Tuning a nanobody against a cyclophilin-like domain

A tryptophan on one of the target's strands is the landmark of this site, with a tyrosine and a scattering of charged side chains nearby. The target is a cyclophilin-like domain-containing protein from Alteromonadales, and the binder is a 116-residue nanobody. Every complex here is a model, so both the structures and the binding outcomes are computed rather than measured.

Target sequence: MLVIQVGEHTLTADFADNSSAAALQQKLQQGPVTIDMRDYGGMEKVGDLGFTLPRNDEQMDTEAGDIILYLGKAFVIYYDHNSWSLTRLARVNNVSAAEMKRILTGQQLSVTLSLAE

Starting nanobody: QVQLQESGGGLVQPGGSLRLSCAASGDLGSDYSMGWYRQSPGKQRELVATIYDDGSTNHVYSVKGRFTISRENAKNAWYLQMNSLKPEDTGVYYCHARLLFKPSSWGQGTQVTVSS

Folding the sequences together gives this model.
């Protein structure tokens, strides 16, 4: 299970069943990853993952809690709706859409990715 | 700052074809994807098709087999070939560039009307 630490908030997410999510999990077995994220369009946070993952792009309509890989390099947390061809990494399972929006609205956030024990 | 400009819209009969163009003025960089949205009267914009940096494409179900997105790298231009047009394809068509770590760009739109 993916753990995303956002300030004092802890998000947990279920990994998608694809090679992109599996590769992220393998990277996180080597240690946590910290990403500086910026807001795009009032719907998503985007940051540089720092490494490249395999892509599994599909047409999708996002919702709050979707964890996305863009162009194999960008880590994306959605807190509202968007439509694009994207790679699903995980789905947040412990907070509501409204809470996601409250936690993630703003200019910049630093997040730390890790695996649950 | 990148500016996008759509062209090629117009009035066409059902069953007809149009080719939309999107031209970029400015540097998109090396990592981006490009897409076409449309907005029918009284509805939100909907994605129609995307094209990625490696040339791969995706089309939404309602246009699959009829529309084809493409690009011409040398001209910094992208196209939407629309065949077998239906009245429900009527709307304003927008090109959109989603950059990797920079703000996205939108065009101003071009009107497509499919009517007898």
């Amino acid at each position: 299970m993916l753990v995303i630490q956002v300030g004092e908030h802890t998000l947990t997410a279920d990994f998608a069943d694809n090679s992109s999510a599996a590769a992220l999990q393998q990277k996180l077995q080597q240690g946590p990853v910290t990403i500086d994220m910026r807001d795009y369009g009032g719907m998503e946070k985007v940051g540089d993952l720092g490494f490249t993952l395999p892509r599994n792009d599909e047409q999708m309509d996002t919702e709050a809690g979707d964890i996305i890989l863009y162009l194999g390099k960008a880590f994306v947390i959605y807190y509202d709706h968007n439509s694009w061809s994207l790679t699903r990494l995980a789905r947040v399972n412990n907070v509501s859409a409204a809470e996601m929006k409250r936690i993630l609205t703003g200019q910049q956030l630093s997040v730390t990715l890790s695996l649950a024990e | 700052q990148v500016q996008l400009q759509e062209s090629g819209g117009g009035l066409v009969q059902p069953g007809g074809s149009l080719r939309l163009s999107c031209a970029a003025s400015g540097d998109l960089g090396s990592d981006y994807s490009m897409g076409w949205y449309r907005q029918s009267p009284g509805k939100q914009r909907e994605l129609v098709a995307t094209i990625y940096d490696d040339g791969s494409t995706n089309h939404v179900y309602s246009v699959k087999g009829r529309f084809t997105i493409s690009r011409e790298n040398a001209k910094n231009a992208w196209y939407l070939q629309m065949n077998s047009l239906k009245p429900e394809d009527t709307g304003v068509y927008y090109c959109h560039a989603r950059l990797l770590f920079k703000p996205s760009s939108w065009g101003q739109g071009t009107q497509v009307t499919v009517s007898s």

Numbering runs sequentially along each chain, without an antibody scheme. The tryptophan is target W84, and the nanobody starts out touching it with S33 in CDR1, Y37 and L47 in the framework, T50 in CDR2, and H96 and R98 in CDR3. Each design is compared with the parent, meaning the best sequence so far, which is initially the starting nanobody.

The first design combines D31->I in CDR1 with R98->K in CDR3, and the predicted outcome is a strongly destabilized complex. In the parent, D31 forms a salt bridge with target K73. R98 forms one with target E44, hydrogen bonds to target Y78, lies against target Y70 and W84, and bonds to that Y70 through its backbone. The variant has no reliable pose. Isoleucine removes a charge and lysine lacks arginine's flat, hydrogen-bonding head, so either could be responsible.

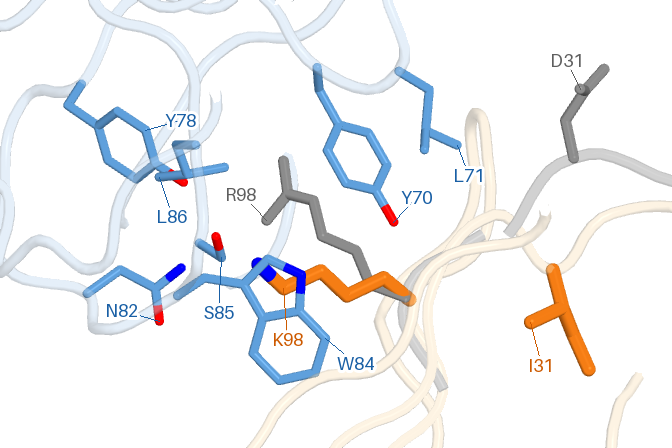
R98->K and D31->I laid onto the parent's pose near target Y70, Y78 and W84, with old side chains gray, new ones orange and target residues blue. Each close-up shows one of several predicted models, with close polar atoms joined by dashes; a bond that most other predictions lack is treated as absent in the text.

With S33->T in CDR1 and L99->G in CDR3, the binder likely ranks far below the parent. The binder's S33 sits against target Y70 and W84 and hydrogen bonds to both, while its L99 only grazes Y70. The model cannot place this variant with confidence. Threonine's extra methyl may crowd the aromatic rings, or glycine may loosen CDR3, and the pair does not tell us which.

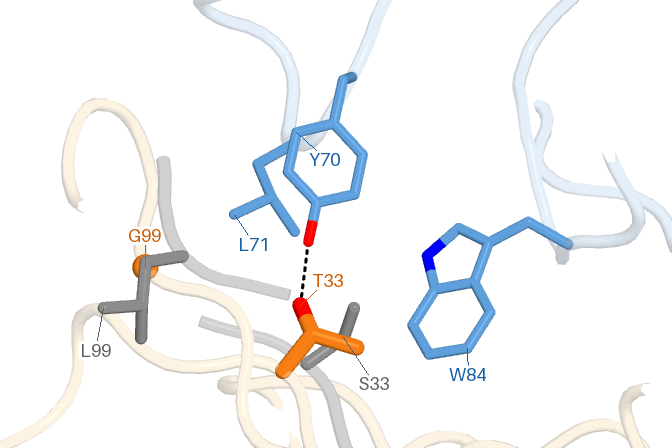
S33->T and L99->G beside target Y70, L71 and W84.

Were the binder to take on S33->N and R98->Y, the expected result would be a large loss of binding. Both original residues engage target Y70 and W84, so this disturbs the same patch twice, and no dependable pose emerges. Asparagine is bulkier than serine, and tyrosine cannot form a salt bridge with target E44.

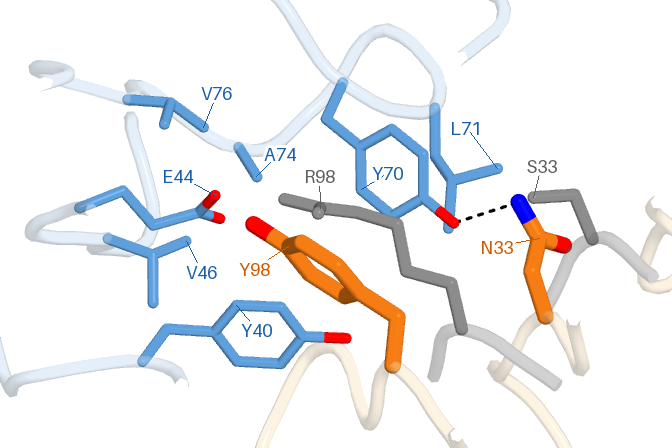
R98->Y and S33->N among target Y40, E44, Y70 and L71.

Once S33->E is adopted on its own, the binder is predicted to hold the target much more loosely. There is no trustworthy pose to inspect, but this time the change is isolated. A long, charged side chain probably cannot fit where serine tucks against target Y70 and W84.

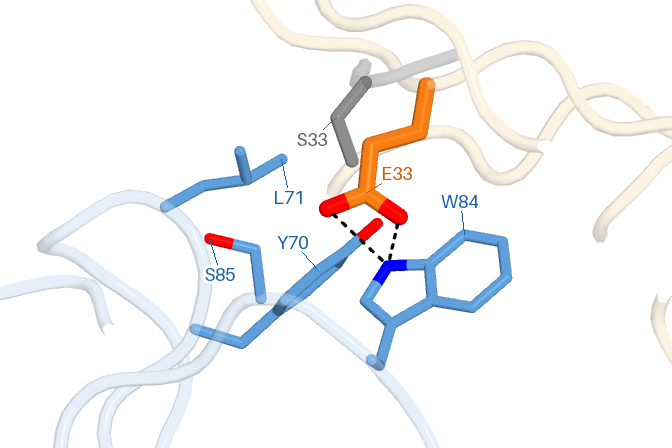
S33->E near target Y70, L71, W84 and S85.

Try H96->F in CDR3, and modelled binding rises sharply. Histidine and phenylalanine both rest on target W84, so the likely difference is the quality of that contact: a nonpolar ring can cover the indole without burying polar nitrogens. Elsewhere, binder F101 picks up target V46. The binder also loses its D53 salt bridge to target R55, its L100 contact with target K73 and its K102 backbone bond to target Y40, yet still comes out ahead. This design becomes the parent.

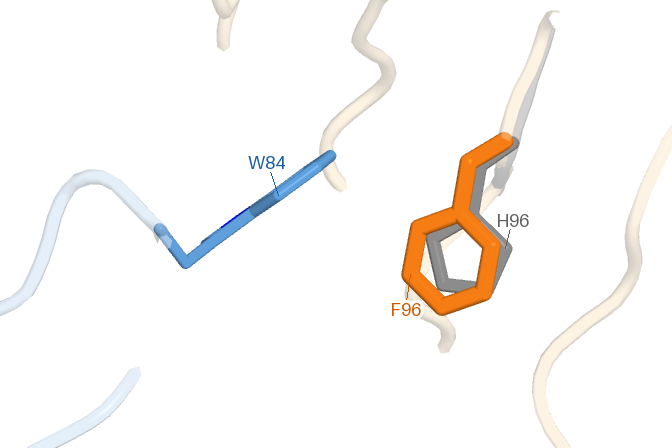
H96->F next to target W84.

The Y32->W variant, changed in CDR1, loses a great deal of predicted affinity. Either ring only brushes target Y70 and L71, and the one other change is that binder L100 regains target K73. The contacts do not explain the drop, and the parent keeps Y32.

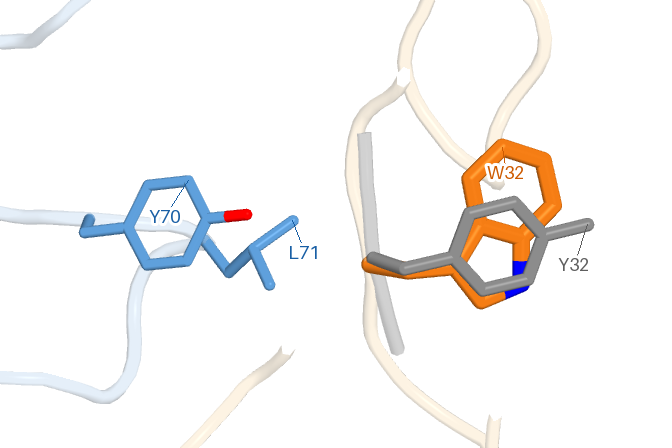
Y32->W near target Y70 and L71.

For Y52->F in CDR2, the computed outcome is a less stable complex. The parent's tyrosine lies against target R55, D57, Y70, L71 and S85 and hydrogen bonds to the S85 backbone. Phenylalanine keeps D57, L71 and S85 but loses the rest, including the hydrogen bond. It seems to retain the bulk of the ring without the hydroxyl that helps it suit this partly polar spot.

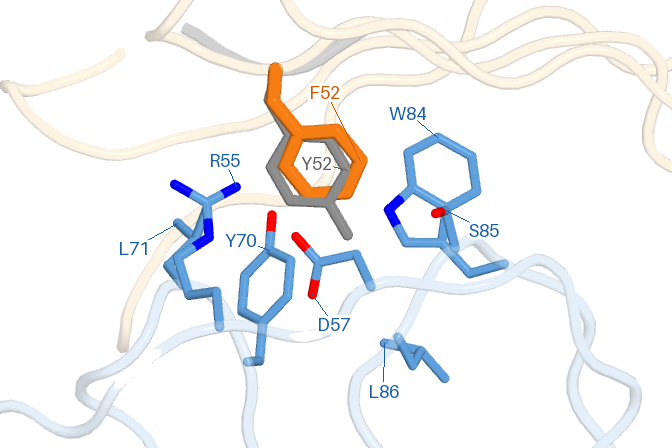
Y52->F among target R55, D57, Y70, L71 and S85.

With S33->D and G35->T, both in CDR1, the binder likely falls well below the parent. Serine's hydrogen bonds to target Y70 and W84 are at stake again, and binder G35 sits just at the edge of W84. The model finds no convincing pose. Both substitutions add bulk near the tryptophan and one adds charge, so crowding is plausible, though neither can be singled out.

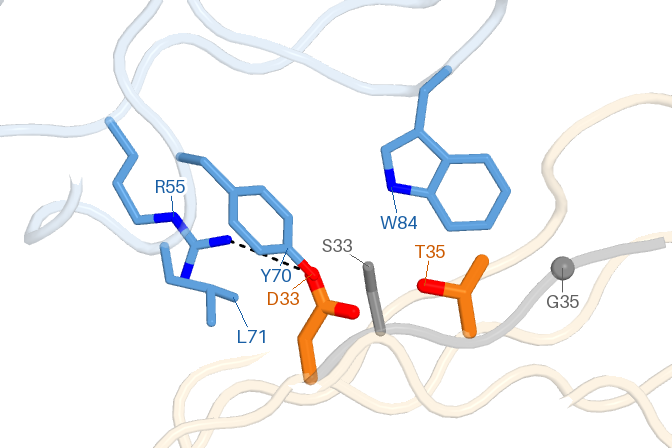
S33->D and G35->T near target Y70, L71 and W84.

Were the binder to take on Y52->L, the prediction would be essentially no change in binding. Leucine touches only target D57 and S85 and has no hydrogen bond to offer. The salt bridge to target R55 passes from binder D54 to D53, and binder L100 loses target L71. Since leucine does without the hydroxyl at no clear cost, that group cannot be essential; perhaps a smaller side chain lets CDR2 settle in a way phenylalanine does not. The parent stays as it is.

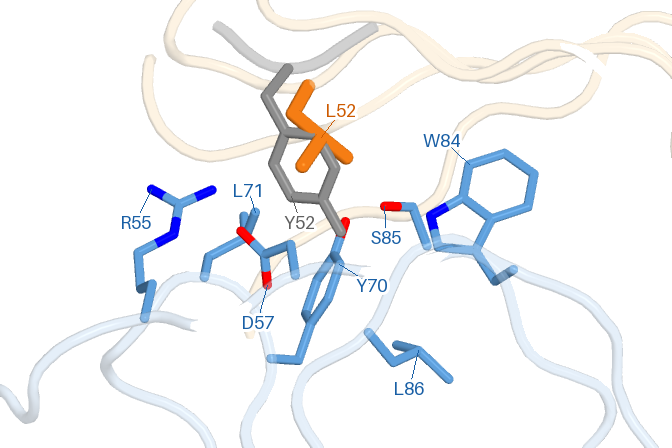
Y52->L among target R55, D57, L71 and S85.

Once R98->V is adopted, the binder is expected to grip the target far more loosely. No credible pose remains. Valine is too short to span target Y70 and W84 as arginine does, and it has nothing to offer target E44 or Y78. As a lone substitution, it shows how much the modelled interface depends on this position.

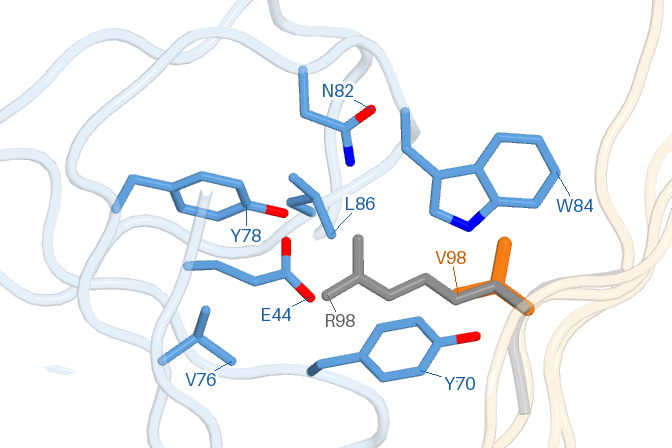
R98->V near target E44, Y70, Y78 and W84.

Try S33->G together with Y52->L, and binding rises, according to the model. Glycine gives up serine's side-chain contacts but keeps the backbone hydrogen bond to target Y70, while leucine now touches target L71 as well as D57 and S85. Binder D53 regains its salt bridge with target R55, binder L100 trades target Y70 for K73, and binder D54 comes close to the like-charged target D57. Y52->L alone is neutral, so the gain probably comes from glycine or from the pairing, perhaps by making room beside the target's aromatic rings. Both substitutions pass into the new parent.

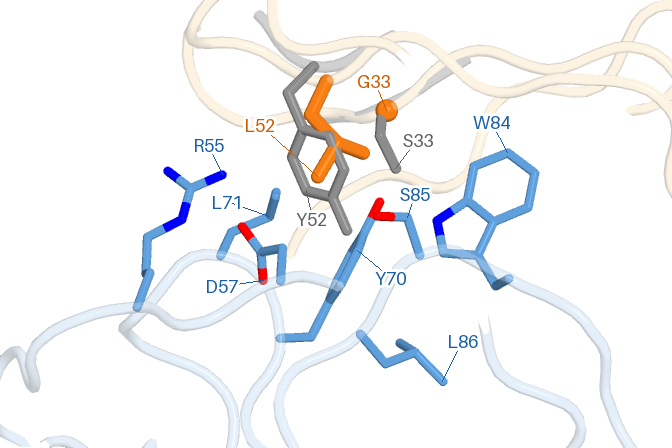
Y52->L and S33->G among target D57, Y70, L71, W84 and S85.

The variant with G33->T and L52->Y loses much of its predicted affinity. The parent's backbone bond to target Y70 and its leucine packing on target D57, L71 and S85 give way to an uncertain pose. Tyrosine at binder position 52 is compatible with a pose in earlier parents, which makes threonine the stronger suspect, although it is not tested alone.

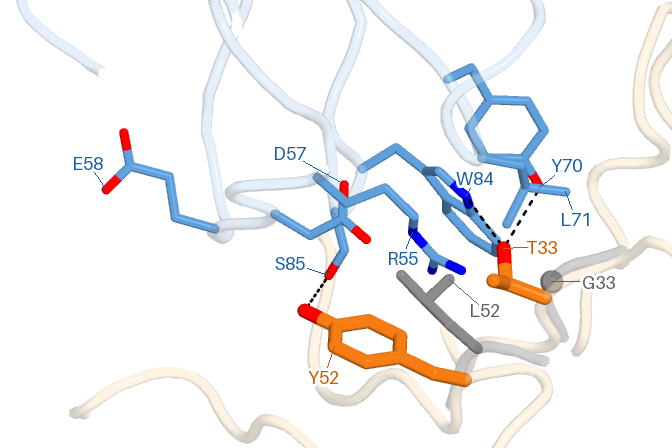
L52->Y and G33->T near target R55, D57, Y70, L71 and W84.

For G33->L with L52->K, the predicted outcome is a severely destabilized complex. Again the model cannot settle on a placement. Leucine needs far more room beside target Y70 than glycine does, and lysine brings a charge next to target L71 and R55, even if target D57 might welcome it. Either substitution could contribute.

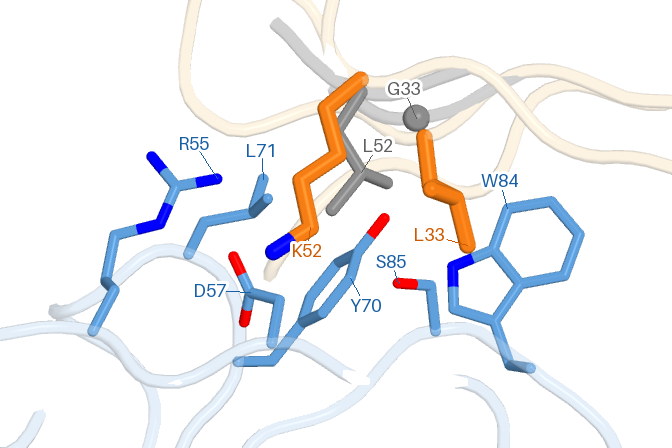
L52->K and G33->L laid onto the parent's pose near target R55, D57, Y70 and L71.

With Y32->W, now made alongside G33 and L52, the binder likely ranks above the parent. The ring still makes only glancing contact with target Y70 and L71, but binder D31 now packs against target K73 and binder D54 against target R55. The effect may be indirect, through the shape of the loops. The same substitution is strongly unfavorable with S33 and Y52 present, so its value evidently depends on its neighbors. This design becomes the parent.

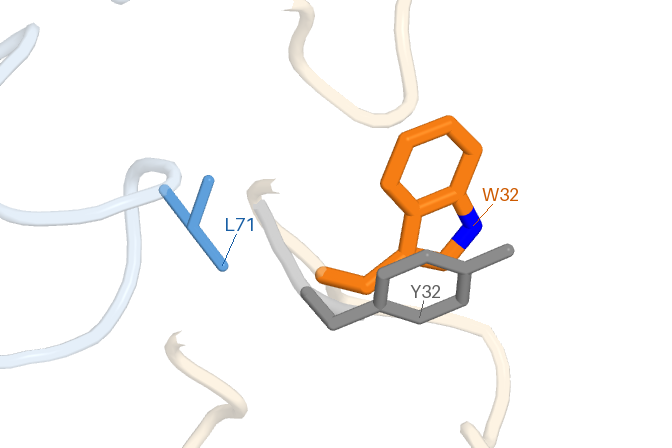
Y32->W near target L71.

Were the binder to take on S30->D in CDR1 and L52->Y, the computed result would be a large loss of binding. Neither residue at binder position 30 touches the target consistently. Tyrosine keeps leucine's contacts, adds target Y70, and hydrogen bonds to target W84 and the S85 backbone. Binder D54 stops packing on target R55 but also moves away from target D57. These contacts do not account for so large a loss, and the blame cannot be divided. A richer set of contacts is no guarantee of a better design.

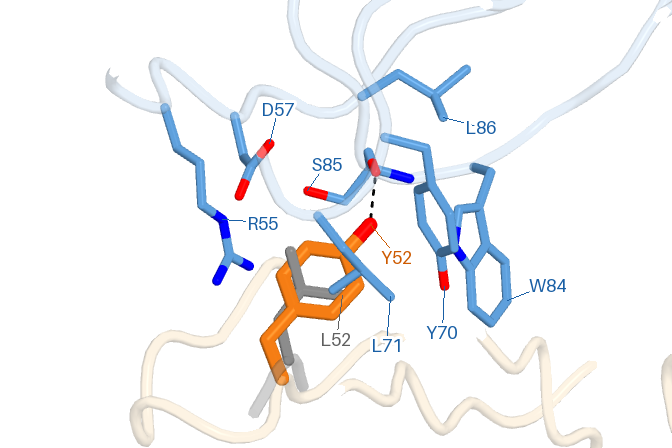
L52->Y among target R55, D57, Y70, L71, W84 and S85.

Once T50->H and D53->I are adopted in CDR2, the binder is predicted to bind more loosely. Histidine keeps threonine's contact with target W84 and gains a hydrogen bond to target Q59, but loses target S85. Isoleucine gives up the salt bridge to target R55 and finds no steady partner. The binder appears to shift: its Y37 and Q44 bond to target N82 and H81, its D31 leaves target K73 for L71, and its G33 loses the backbone bond to target Y70. The new contacts apparently do not repay the old ones.

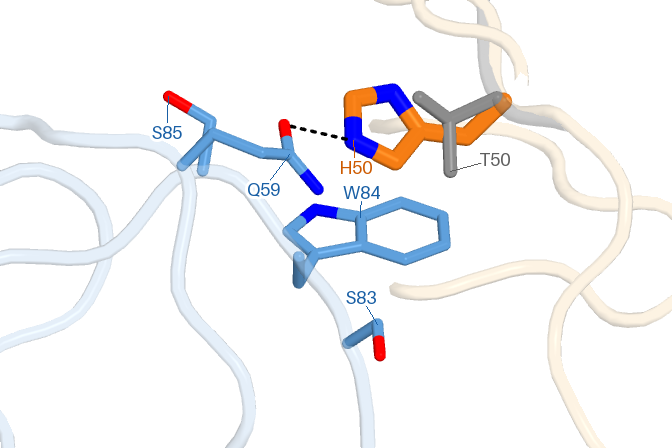
T50->H near target Q59, W84 and S85, with the old binder laid onto the new pose.

Try R98->Y by itself, and modelled binding drops. Tyrosine preserves the packing on target Y70 and W84 and the backbone bond to Y70, and it also reaches target Y40. However, the salt bridge with target E44 becomes a neutral hydrogen bond, and the bond to target Y78 disappears. Binder L100 gains target A74, while binder D54 loses its packing on target R55. A large ring seems able to fill arginine's space without matching its polar chemistry.

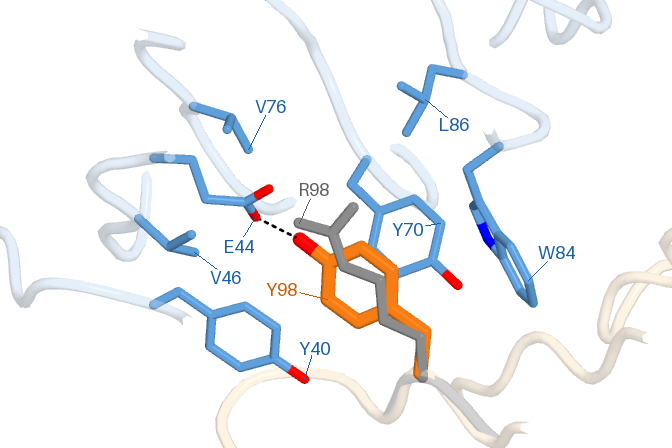
R98->Y among target Y40, E44, Y70 and W84.

The G35->D variant loses predicted affinity heavily. Glycine hardly touches target W84, yet replacing it leaves no reliable pose. Aspartate probably pushes a charge into a tight space beside the indole, so a position with almost no contact can still matter for the room it leaves.

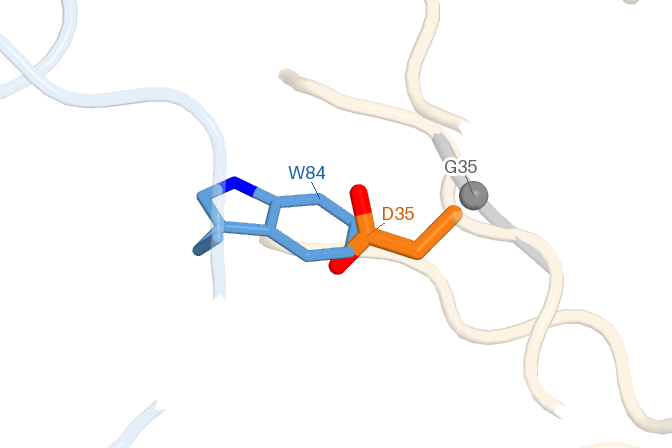
G35->D laid onto the parent's pose beside target W84.

The best design overall carries Y32->W, S33->G, Y52->L and H96->F. It is predicted to bind far better than the starting nanobody, and its interface is modelled with confidence.

Final nanobody: QVQLQESGGGLVQPGGSLRLSCAASGDLGSDWGMGWYRQSPGKQRELVATILDDGSTNHVYSVKGRFTISRENAKNAWYLQMNSLKPEDTGVYYCFARLLFKPSSWGQGTQVTVSS

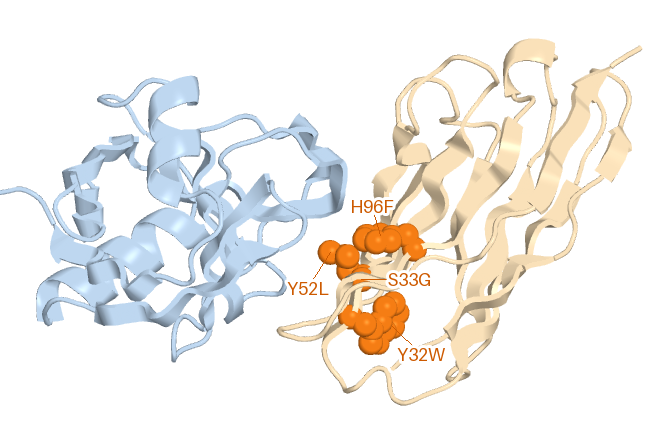
The whole final complex, with the target pale blue, the binder pale orange and the side chains that differ from the start as orange spheres.

The predictions favor a binder that surrounds target W84 with mostly nonpolar surface, using phenylalanine at position 96 alongside Y37, L47 and T50. They favor arginine at binder position 98, where it can lie against target Y70 and W84 while reaching target E44 and Y78. Binder positions 33 and 35 do best as glycine, with the backbone at 33 bonding to target Y70. Leucine suits binder position 52 in that setting, and tryptophan at 32 helps only in the parent that has G33 and L52.

Around this center, the favored design pairs binder D31 with target K73 and binder D53 and D54 with target R55, while binder L100 covers target L71 and K73 and binder F101 covers target V46, G47, D48 and A74. None of these binder positions is tested alone, so their individual worth is less certain. The things to avoid, going by the predictions, are anything larger than serine at binder position 33, added bulk or charge at 35, and the loss of arginine at 98.